# Fitting a minibinder to a Listeria Crp/Fnr regulator

A tyrosine on a helix is the landmark of this site on the target, a Crp/Fnr family transcriptional regulator from Listeria. The site also takes in strands and loops rich in charged side chains. The binder is a helical miniprotein of 68 residues.

Target sequence: MYHDWPEMTFSEKQEIEFHCTNHFFIIRKGIIAMESKAGTVIDYLTVGDLIVTNLLDANIIFYAKTEVRLEKRELRETSLGNSTNVYNRLMLERLDEYKSAAPARVGLCLKRLATKFGTPTEKGTQIIPAFTQYDLANYCNLKREYVSLLLRNLVDAGVIRVRPKPWLVLNMDKLDDYILKNGF

Starting binder: MSIEVIKKMSREEFREYLRRLAREKGDDFEKAVRQIRRDLRYSADDDDERFDELIEVIREVEREYRRR

The predicted pose of the binder on its target:
Amino acid sequence: MYHDWPEMTFSEKQEIEFHCTNHFFIIRKGIIAMESKAGTVIDYLTVGDLIVTNLLDANIIFYAKTEVRLEKRELRETSLGNSTNVYNRLMLERLDEYKSAAPARVGLCLKRLATKFGTPTEKGTQIIPAFTQYDLANYCNLKREYVSLLLRNLVDAGVIRVRPKPWLVLNMDKLDDYILKNGF
Amino acid sequence: MSIEVIKKMSREEFREYLRRLAREKGDDFEKAVRQIRRDLRYSADDDDERFDELIEVIREVEREYRRR
């Protein structure tokens, strides 16, 4: 018997409330922002990512950064372990990141965006969709004005091109070097 | 209320609107403000002085609300 998976659709900017205890959700289209109650972006989730809300704090805010389509599926033991490990690793990485100075934190957040949303081009890795400085500020938990200054430093170092949007990481190795030099 | 109407308000008009919203929404005020903040952010250009101004008004009213 074929098992139907109910489809849920959310408009851009819509806050998403999950009311299920024995299900998980697969993103089939779009991007979901996962935020702390204090307004910091924990991560951006996209196609192929799973949302298993009973493994996460109930105070986490989800909203559709773009138009989103989700599939709802029954939670099975075989899916649970992988999601637990991914979430634990993410939370530890975010915690360790806050020990880093702001320049390294901006670099790390850009690397996450480039790794997750990067599209190869002849000139580097283009981050799609076109994130804004406000998006990055919320992801780094920094004031937008400070992010603007730090992005200028990355441009001057030949690491990133911010105009025109979308942003282009010119050299991932230089981004890694910048993070290392400005970290810890 | 549409985001275009909000963006045309003076700071005092917007402050009064948010105070009325706090009275009308009660416990749902913070969720309503998250949606307004999100709508404003999506309409903002990078380095948008108007957006920064409106966000400061939101912060002022949020501080008032938390002192209730």
């Amino acid at each position: 018997m074929y098992h139907d998976w109910p489809e849920m659709t959310f408009s851009e900017k819509q806050e998403i409330e999950f009311h299920c205890t024995n299900h998980f959700f697969i993103i089939r289209k779009g991007i979901i922002a996962m935020e702390s109650k204090a307004g910091t972006v924990i991560d951006y989730l996209t196609v192929g990512d799973l949302i298993v809300t009973n493994l996460l704090d109930a105070n986490i805010i989800f909203y559709a950064k773009t138009e989103v389509r989700l599939e709802k599926r029954e939670l099975r033991e075989t899916s649970l372990g992988n999601s637990t490990n991914v979430y634990n690793r993410l939370m530890l990485e975010r915690l360790d990141e806050y020990k880093s100075a702001a320049p390294a934190r901006v670099g790390l957040c850009l690397k996450r965006l480039a790794t997750k949303f990067g599209t190869p081009t002849e000139k580097g890795t283009q981050i799609i969709p076109a994130f804004t400085q406000y998006d990055l500020a919320n992801y780094c938990n920094l004031k937008r004005e400070y992010v603007s200054l730090l992005l200028r430093n990355l441009v001057d170092a030949g690491v990133i091109r911010v105009r025109p949007k979308p942003w282009l990481v010119l050299n991932m190795d230089k981004l890694d070097d910048y993070i290392l030099k400005n970290g810890f | 209320m549409s985001i275009e109407v909000i963006k045309k308000m003076s700071r005092e008009e917007f402050r009064e609107y948010l105070r009325r919203l706090a009275r009308e929404k009660g416990d749902d005020f913070e969720k309503a403000v998250r949606q307004i903040r999100r709508d404003l952010r999506y309409s903002a250009d990078d380095d948008d002085e108007r957006f920064d101004e409106l966000i400061e008004v939101i912060r002022e009213v949020e501080r008032e609300y938390r002192r209730r």

Every structure and effect described here comes from a computed model of the complex, not from measurement. Each trial edits the running best, which is initially the starting binder. Edited residues always belong to the binder.

## Trial 1: R38L, Y42D, D46E

R38 forms a salt bridge with target E15, Y42 lies against target E12, K13, Y63 and K65, and D46 pairs with target K165. Replacing all three brings a large predicted loss, and the edits are dropped. The model cannot place the binder with confidence, so there are no new contacts to read and no single edit to blame.

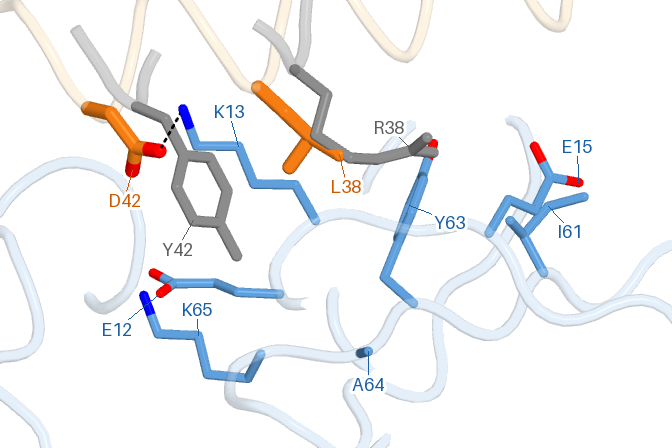
Y42D and R38L near target K13, E15, Y63 and K65, with old side chains gray, new ones orange and target residues blue. Dashes in these pictures mark polar contacts in a single prediction; the description keeps to bonds found in a majority of the models.

## Trial 2: Y42H, D46Y, D47Q

Y42 also hydrogen-bonds to the backbone of target K65, while the loop residues D46 and D47 pair with target K165 and R144. This variant is predicted to bind far more weakly and is set aside. Its position on the target is uncertain. Removing acids that face basic residues could be responsible, as could the smaller, more polar ring at 42.

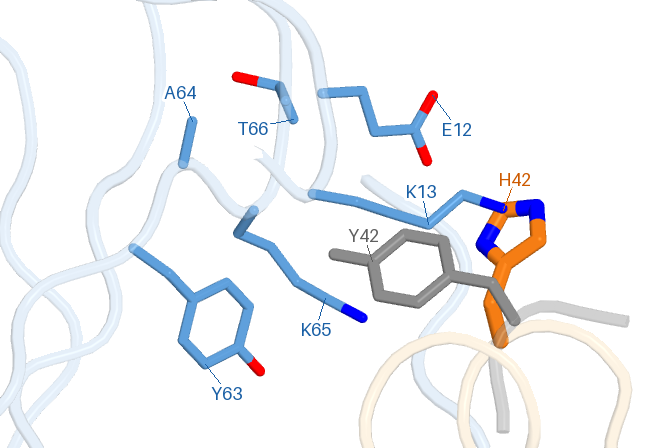
Y42H beside target E12, K13, Y63 and K65.

## Trial 3: R38I, Y42L, S43A

R38 and Y42, both on helix 3, rest on target K13 and Y63, whereas S43 has no lasting contact. The result is a predicted loss, so the starting binder stays. I38 keeps the arginine's packing without its polar bonds, but L42 reaches only target K13. Reduced coverage at 42 is a plausible cause, though this trial does not isolate it.

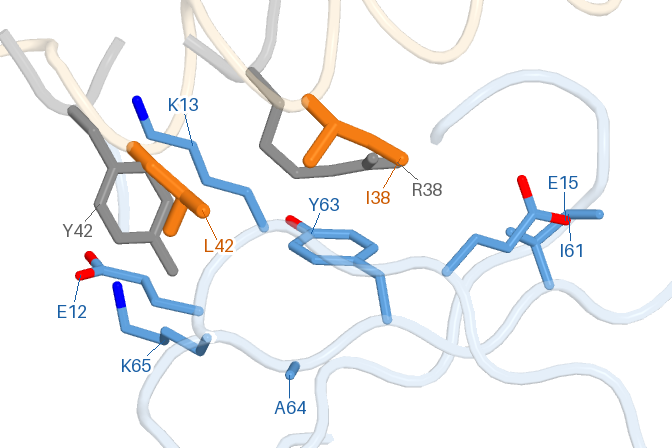
Y42L and R38I with target K13, E15, Y63 and K65.

## Trial 4: R38Y, Y42R, D46S

R38, Y42 and D46 hydrogen-bond to the target backbone at K13, K65 and Q133, respectively. A large predicted loss follows, and nothing is kept. No reliable arrangement emerges. An arginine at 42 may sit poorly beside the target's lysines, and serine at 46 cannot form a salt bridge.

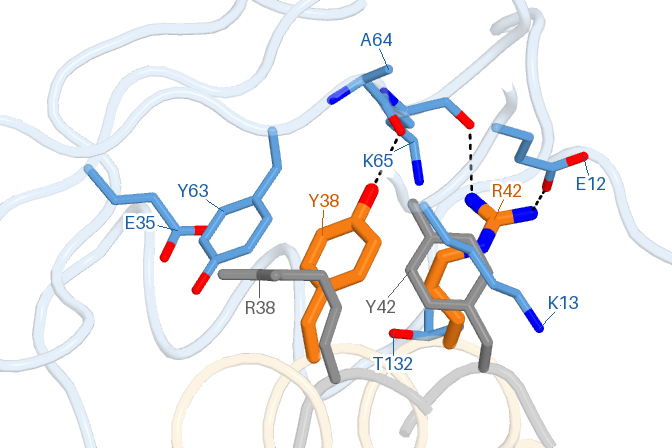
Y42R and R38Y near target E12, K13, Y63 and K65.

## Trial 5: K31R, Y42L, F51L

K31 pairs with target E17, Y42 covers the patch around target Y63, and F51 on helix 4 leans on the landmark tyrosine, target Y134. The variant is predicted to bind more weakly and is discarded. R31 loses the salt bridge and only grazes target E15, while L51 still meets Y134. L42 again touches just target K13, which adds to the suspicion that leucine covers too little.

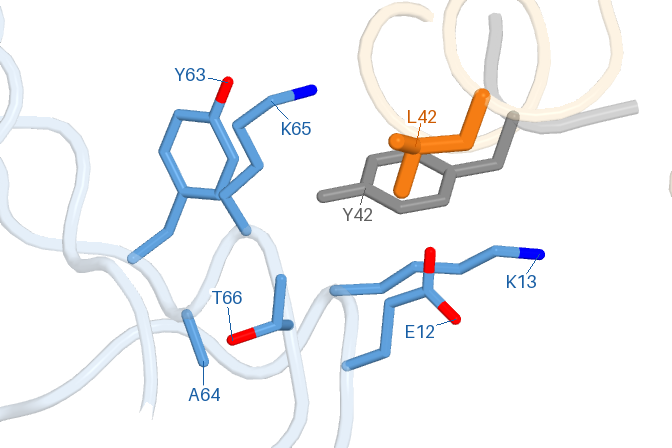
Y42L alongside target E12, K13, Y63 and K65.

## Trial 6: R38I

R38 bridges to target E15, bonds to the backbone of target K13, and lies against K13 and Y63. With isoleucine there, predicted binding is about unchanged, and the running best stands. I38 retains only the packing, while binder D47 picks up target S148 and R163. The arginine's polar bonds appear dispensable, which points to the other edits in trial 3, most likely Y42L.

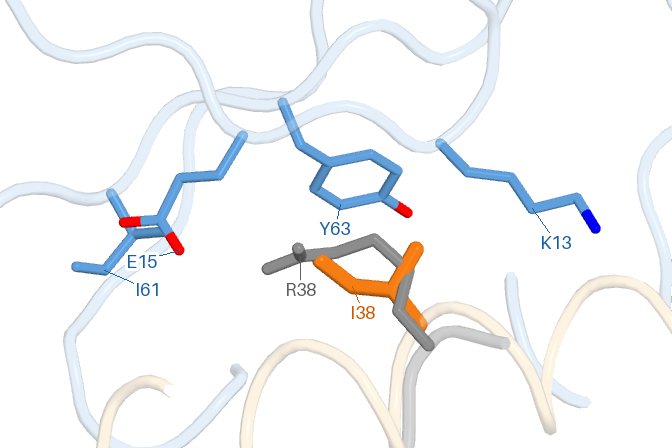
R38I among target K13, E15, I61 and Y63.

## Trial 7: R34M

R34, a helical turn from position 38, also pairs with target E15 and rests against target I61. This edit alone produces a large predicted loss and is dropped. The model no longer settles on a placement. Methionine is long and flexible but neutral, so the charge at 34 probably matters more than that at 38.

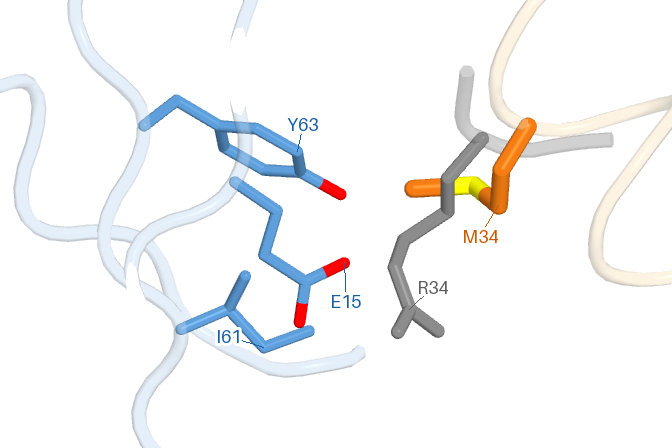
R34M with target E15, I61 and Y63.

## Trial 8: D46V

D46 nestles against target T132 and Q133, bonds to the Q133 backbone and pairs with target K165. The valine variant is predicted to bind far more weakly and is not kept. Its contacts cannot be read with confidence. Valine's side chain offers neither charge nor hydrogen bonding, suggesting that this loop depends on the aspartate's polar contacts.

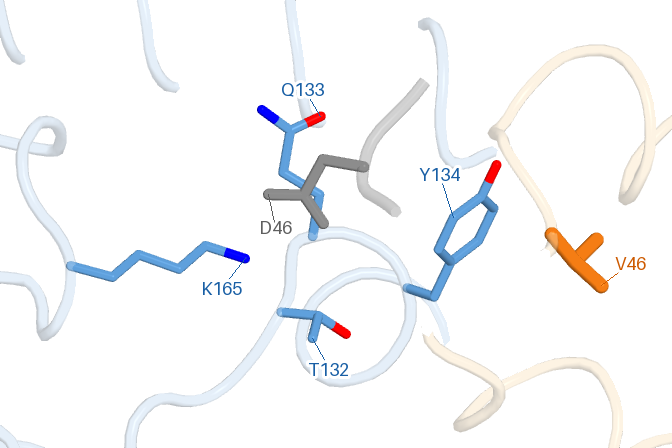
D46V, overlaid on the earlier design's pose, near target T132, Q133, Y134 and K165.

## Trial 9: R41F, D46N, D47L

R41 hydrogen-bonds to target Y63 and touches target Y134, while D46 and D47 pair with target K165 and R144. The predicted loss is large, leaving the starting binder in place. No dependable complex is modelled. Neutralizing position 46 might be enough to explain this, but the other edits also remove polar groups.

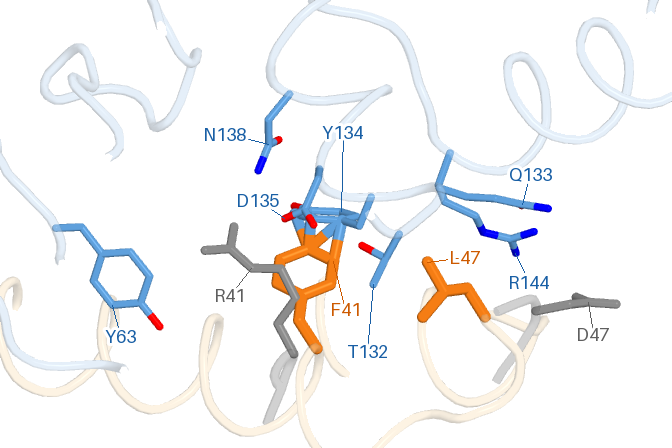
R41F and D47L near target Y63, Y134, D135 and R144.

## Trial 10: F51L

The ring of F51 sits against target Y134. Leucine brings a predicted gain, and this variant becomes the running best. L51 keeps that contact while the binder's loop changes partners: D46 gains a salt bridge to target R163, and D47 gains hydrogen bonds to target Q133 and S148. The bonds from D46 to target Q133 and from R41 to target Y63 disappear.

The smaller side chain may let helix 4 and the loop settle more comfortably. In trial 5, the accompanying edits apparently masked this benefit.

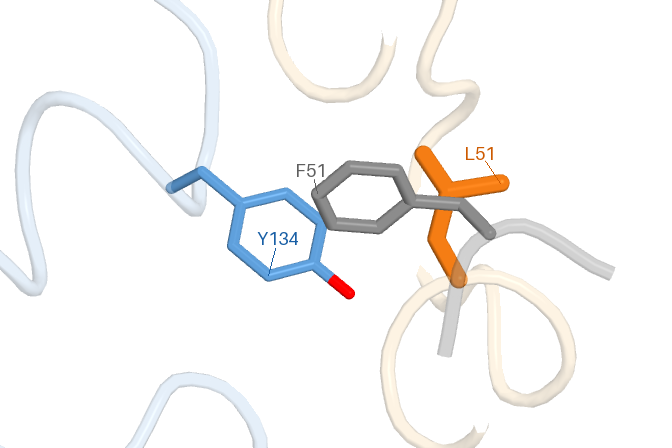
F51L beside target Y134.

## Trial 11: S10T

S10 lies in a binder loop with no persistent target contact. The prediction is essentially the same, so serine stays. Threonine makes no contact either, and its extra methyl group presumably has nothing on the target to act on.

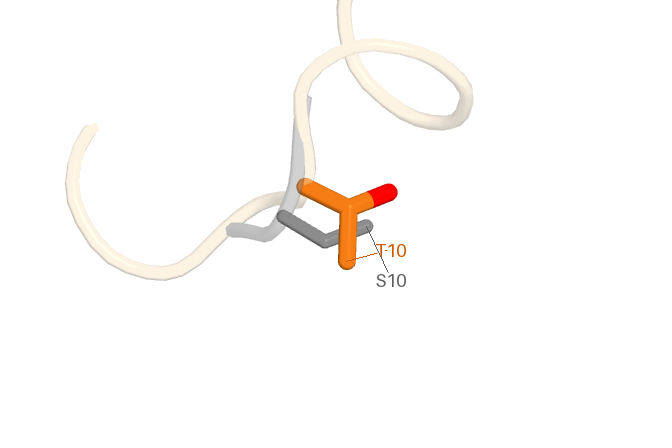
S10T, with no target residue close enough to draw.

## Trial 12: R38I, Y42F, D48L

R38 and Y42 combine packing around target K13 and Y63 with polar bonds, and D48 on helix 4 bonds through its backbone to target Y134. The new design is predicted to bind more tightly, and all three edits carry forward.

I38 holds on to target K13 and Y63. F42 covers the same residues as the tyrosine, without its hydrogen bond. L48 lies against target Q133 and R144, whose side chains offer nonpolar stems beneath their polar tips. Since R38I alone was neutral earlier, the gain may come from 42 or 48, but their effects are not separated.

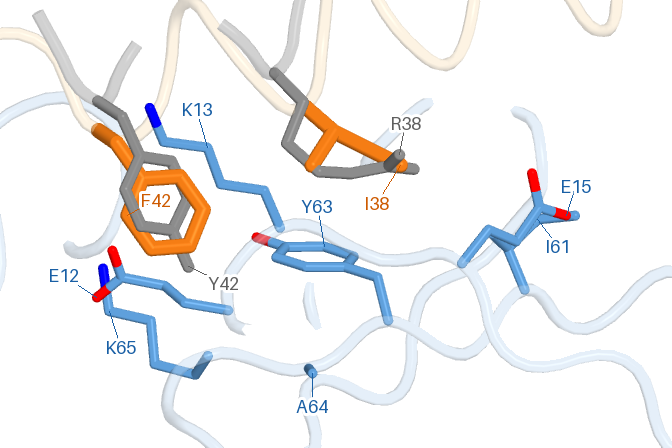
Y42F and R38I among target E12, K13, E15, Y63 and K65.

## Trial 13: R34L

R34 still pairs with target E15 and touches target I61. Leucine gives a predicted loss, so arginine remains. L34 preserves the I61 contact but not the salt bridge, and binder K31 pairs with E15 instead. Taken with R34M, this suggests that nonpolar contact cannot substitute for the charge at 34.

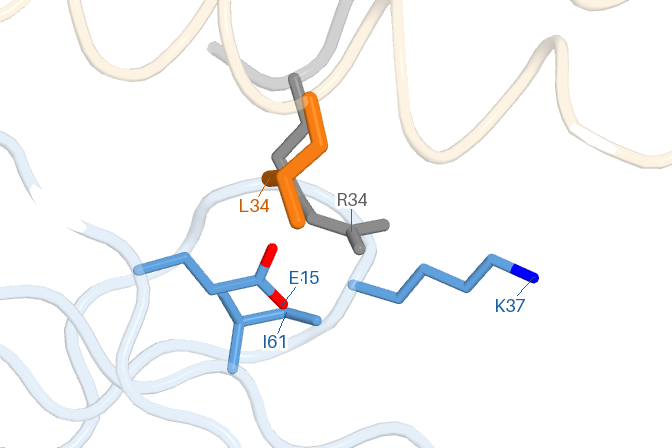
R34L near target E15, K37 and I61.

## Trial 14: F42K

F42 spans target E12, K13, Y63 and K65. With lysine, the design is predicted to bind far more weakly, and the edit is dropped. The binder's placement becomes uncertain. A thin, positive side chain probably both uncovers the patch and repels the target's lysines.

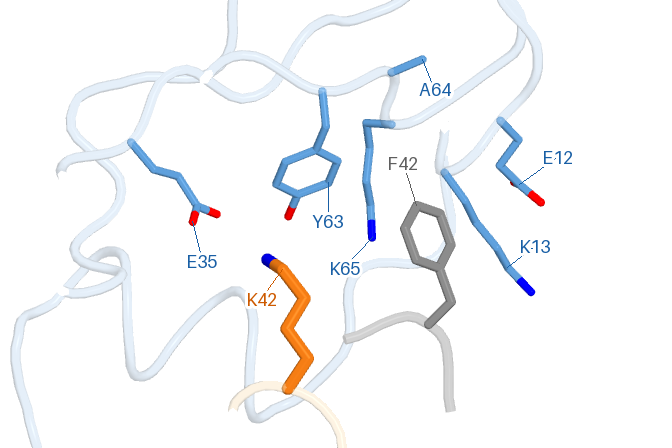
F42K, overlaid on the earlier design's pose, with target E12, K13, Y63 and K65.

## Trial 15: D28G, A44S, I55F

In the running best, D28 and A44 have no stable target contact, while I55 on helix 4 touches target Y134. Together the edits yield a predicted gain and join the running best. G28 and S44 make no lasting contact, and F55 meets Y134. A broader aromatic surface against the tyrosine is an appealing explanation, but the contact partners are unchanged, and the other edits could act through the binder's shape or charge.

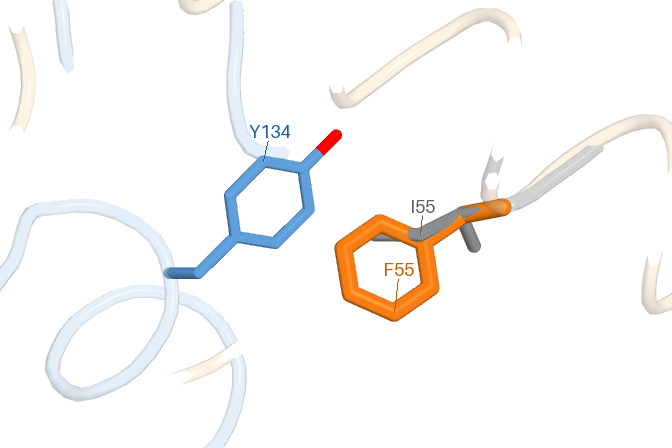
I55F next to target Y134.

## Trial 16: V5E, S10T, S43Y

V5 and S10 do not engage the target, and S43 only brushes target T132. Predicted binding holds about level, so the edits are not adopted. E5 and T10 stay out of contact, and Y43 merely skims T132. Binder R41 loses its backbone bond to T132 at no evident cost. Extra bulk at 43 seems to find nothing to fill.

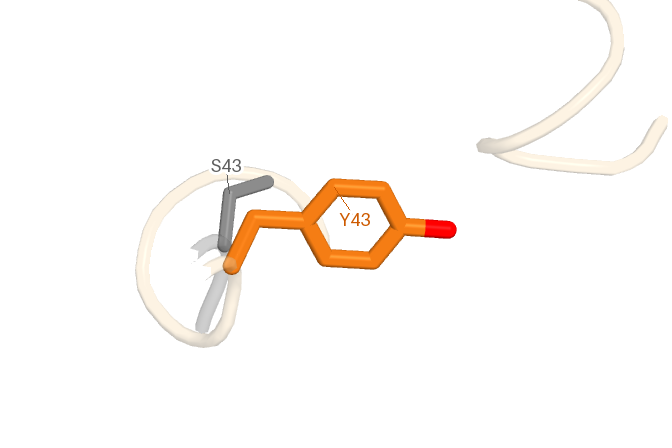
S43Y, with no target residue near enough to show.

## The overall best design

The best design comes from trial 15 and is predicted to bind far more tightly than the start. It carries D28G, R38I, Y42F, A44S, D48L, F51L and I55F.

Final binder: MSIEVIKKMSREEFREYLRRLAREKGDGFEKAVRQIRIDLRFSSDDDLERLDELFEVIREVEREYRRR

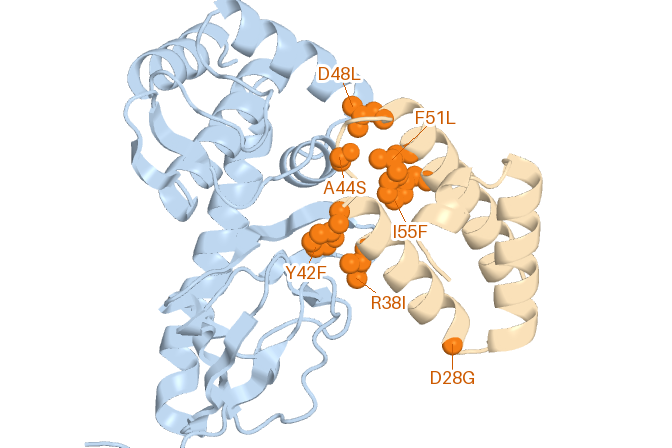
The final complex, with the target pale blue, the binder pale orange and side chains that differ from the start as orange spheres.

## What this target wants from a binder

On binder helix 3, the predictions favor arginine at 34, facing target E15, and phenylalanine or tyrosine at 42, spread over target E12, K13, Y63 and K65. Position 38 seems to need packing against target K13 and Y63 more than charge, since isoleucine and arginine both serve.

On helix 4, they favor nonpolar side chains around target Y134: leucine at 48 and 51 and phenylalanine at 55, though only the gain at 51 is isolated. Polar contacts border this cluster in the final model, with binder R41 reaching target E35, Y63 and D135, and binder D52 reaching target Y134 and R144.

In the connecting loop, they favor aspartate. Binder D46 ends up paired with target R163, while binder D45 takes over target T132, Q133 and K165. Every variant that replaces D46, even with glutamate, shows a large predicted loss, although only valine is tested alone.

The changes to avoid are therefore nonpolar replacements at 34, smaller or charged side chains at 42, and removal of the aspartate at 46. The edits tried at 5, 10 and 43 offer no predicted benefit.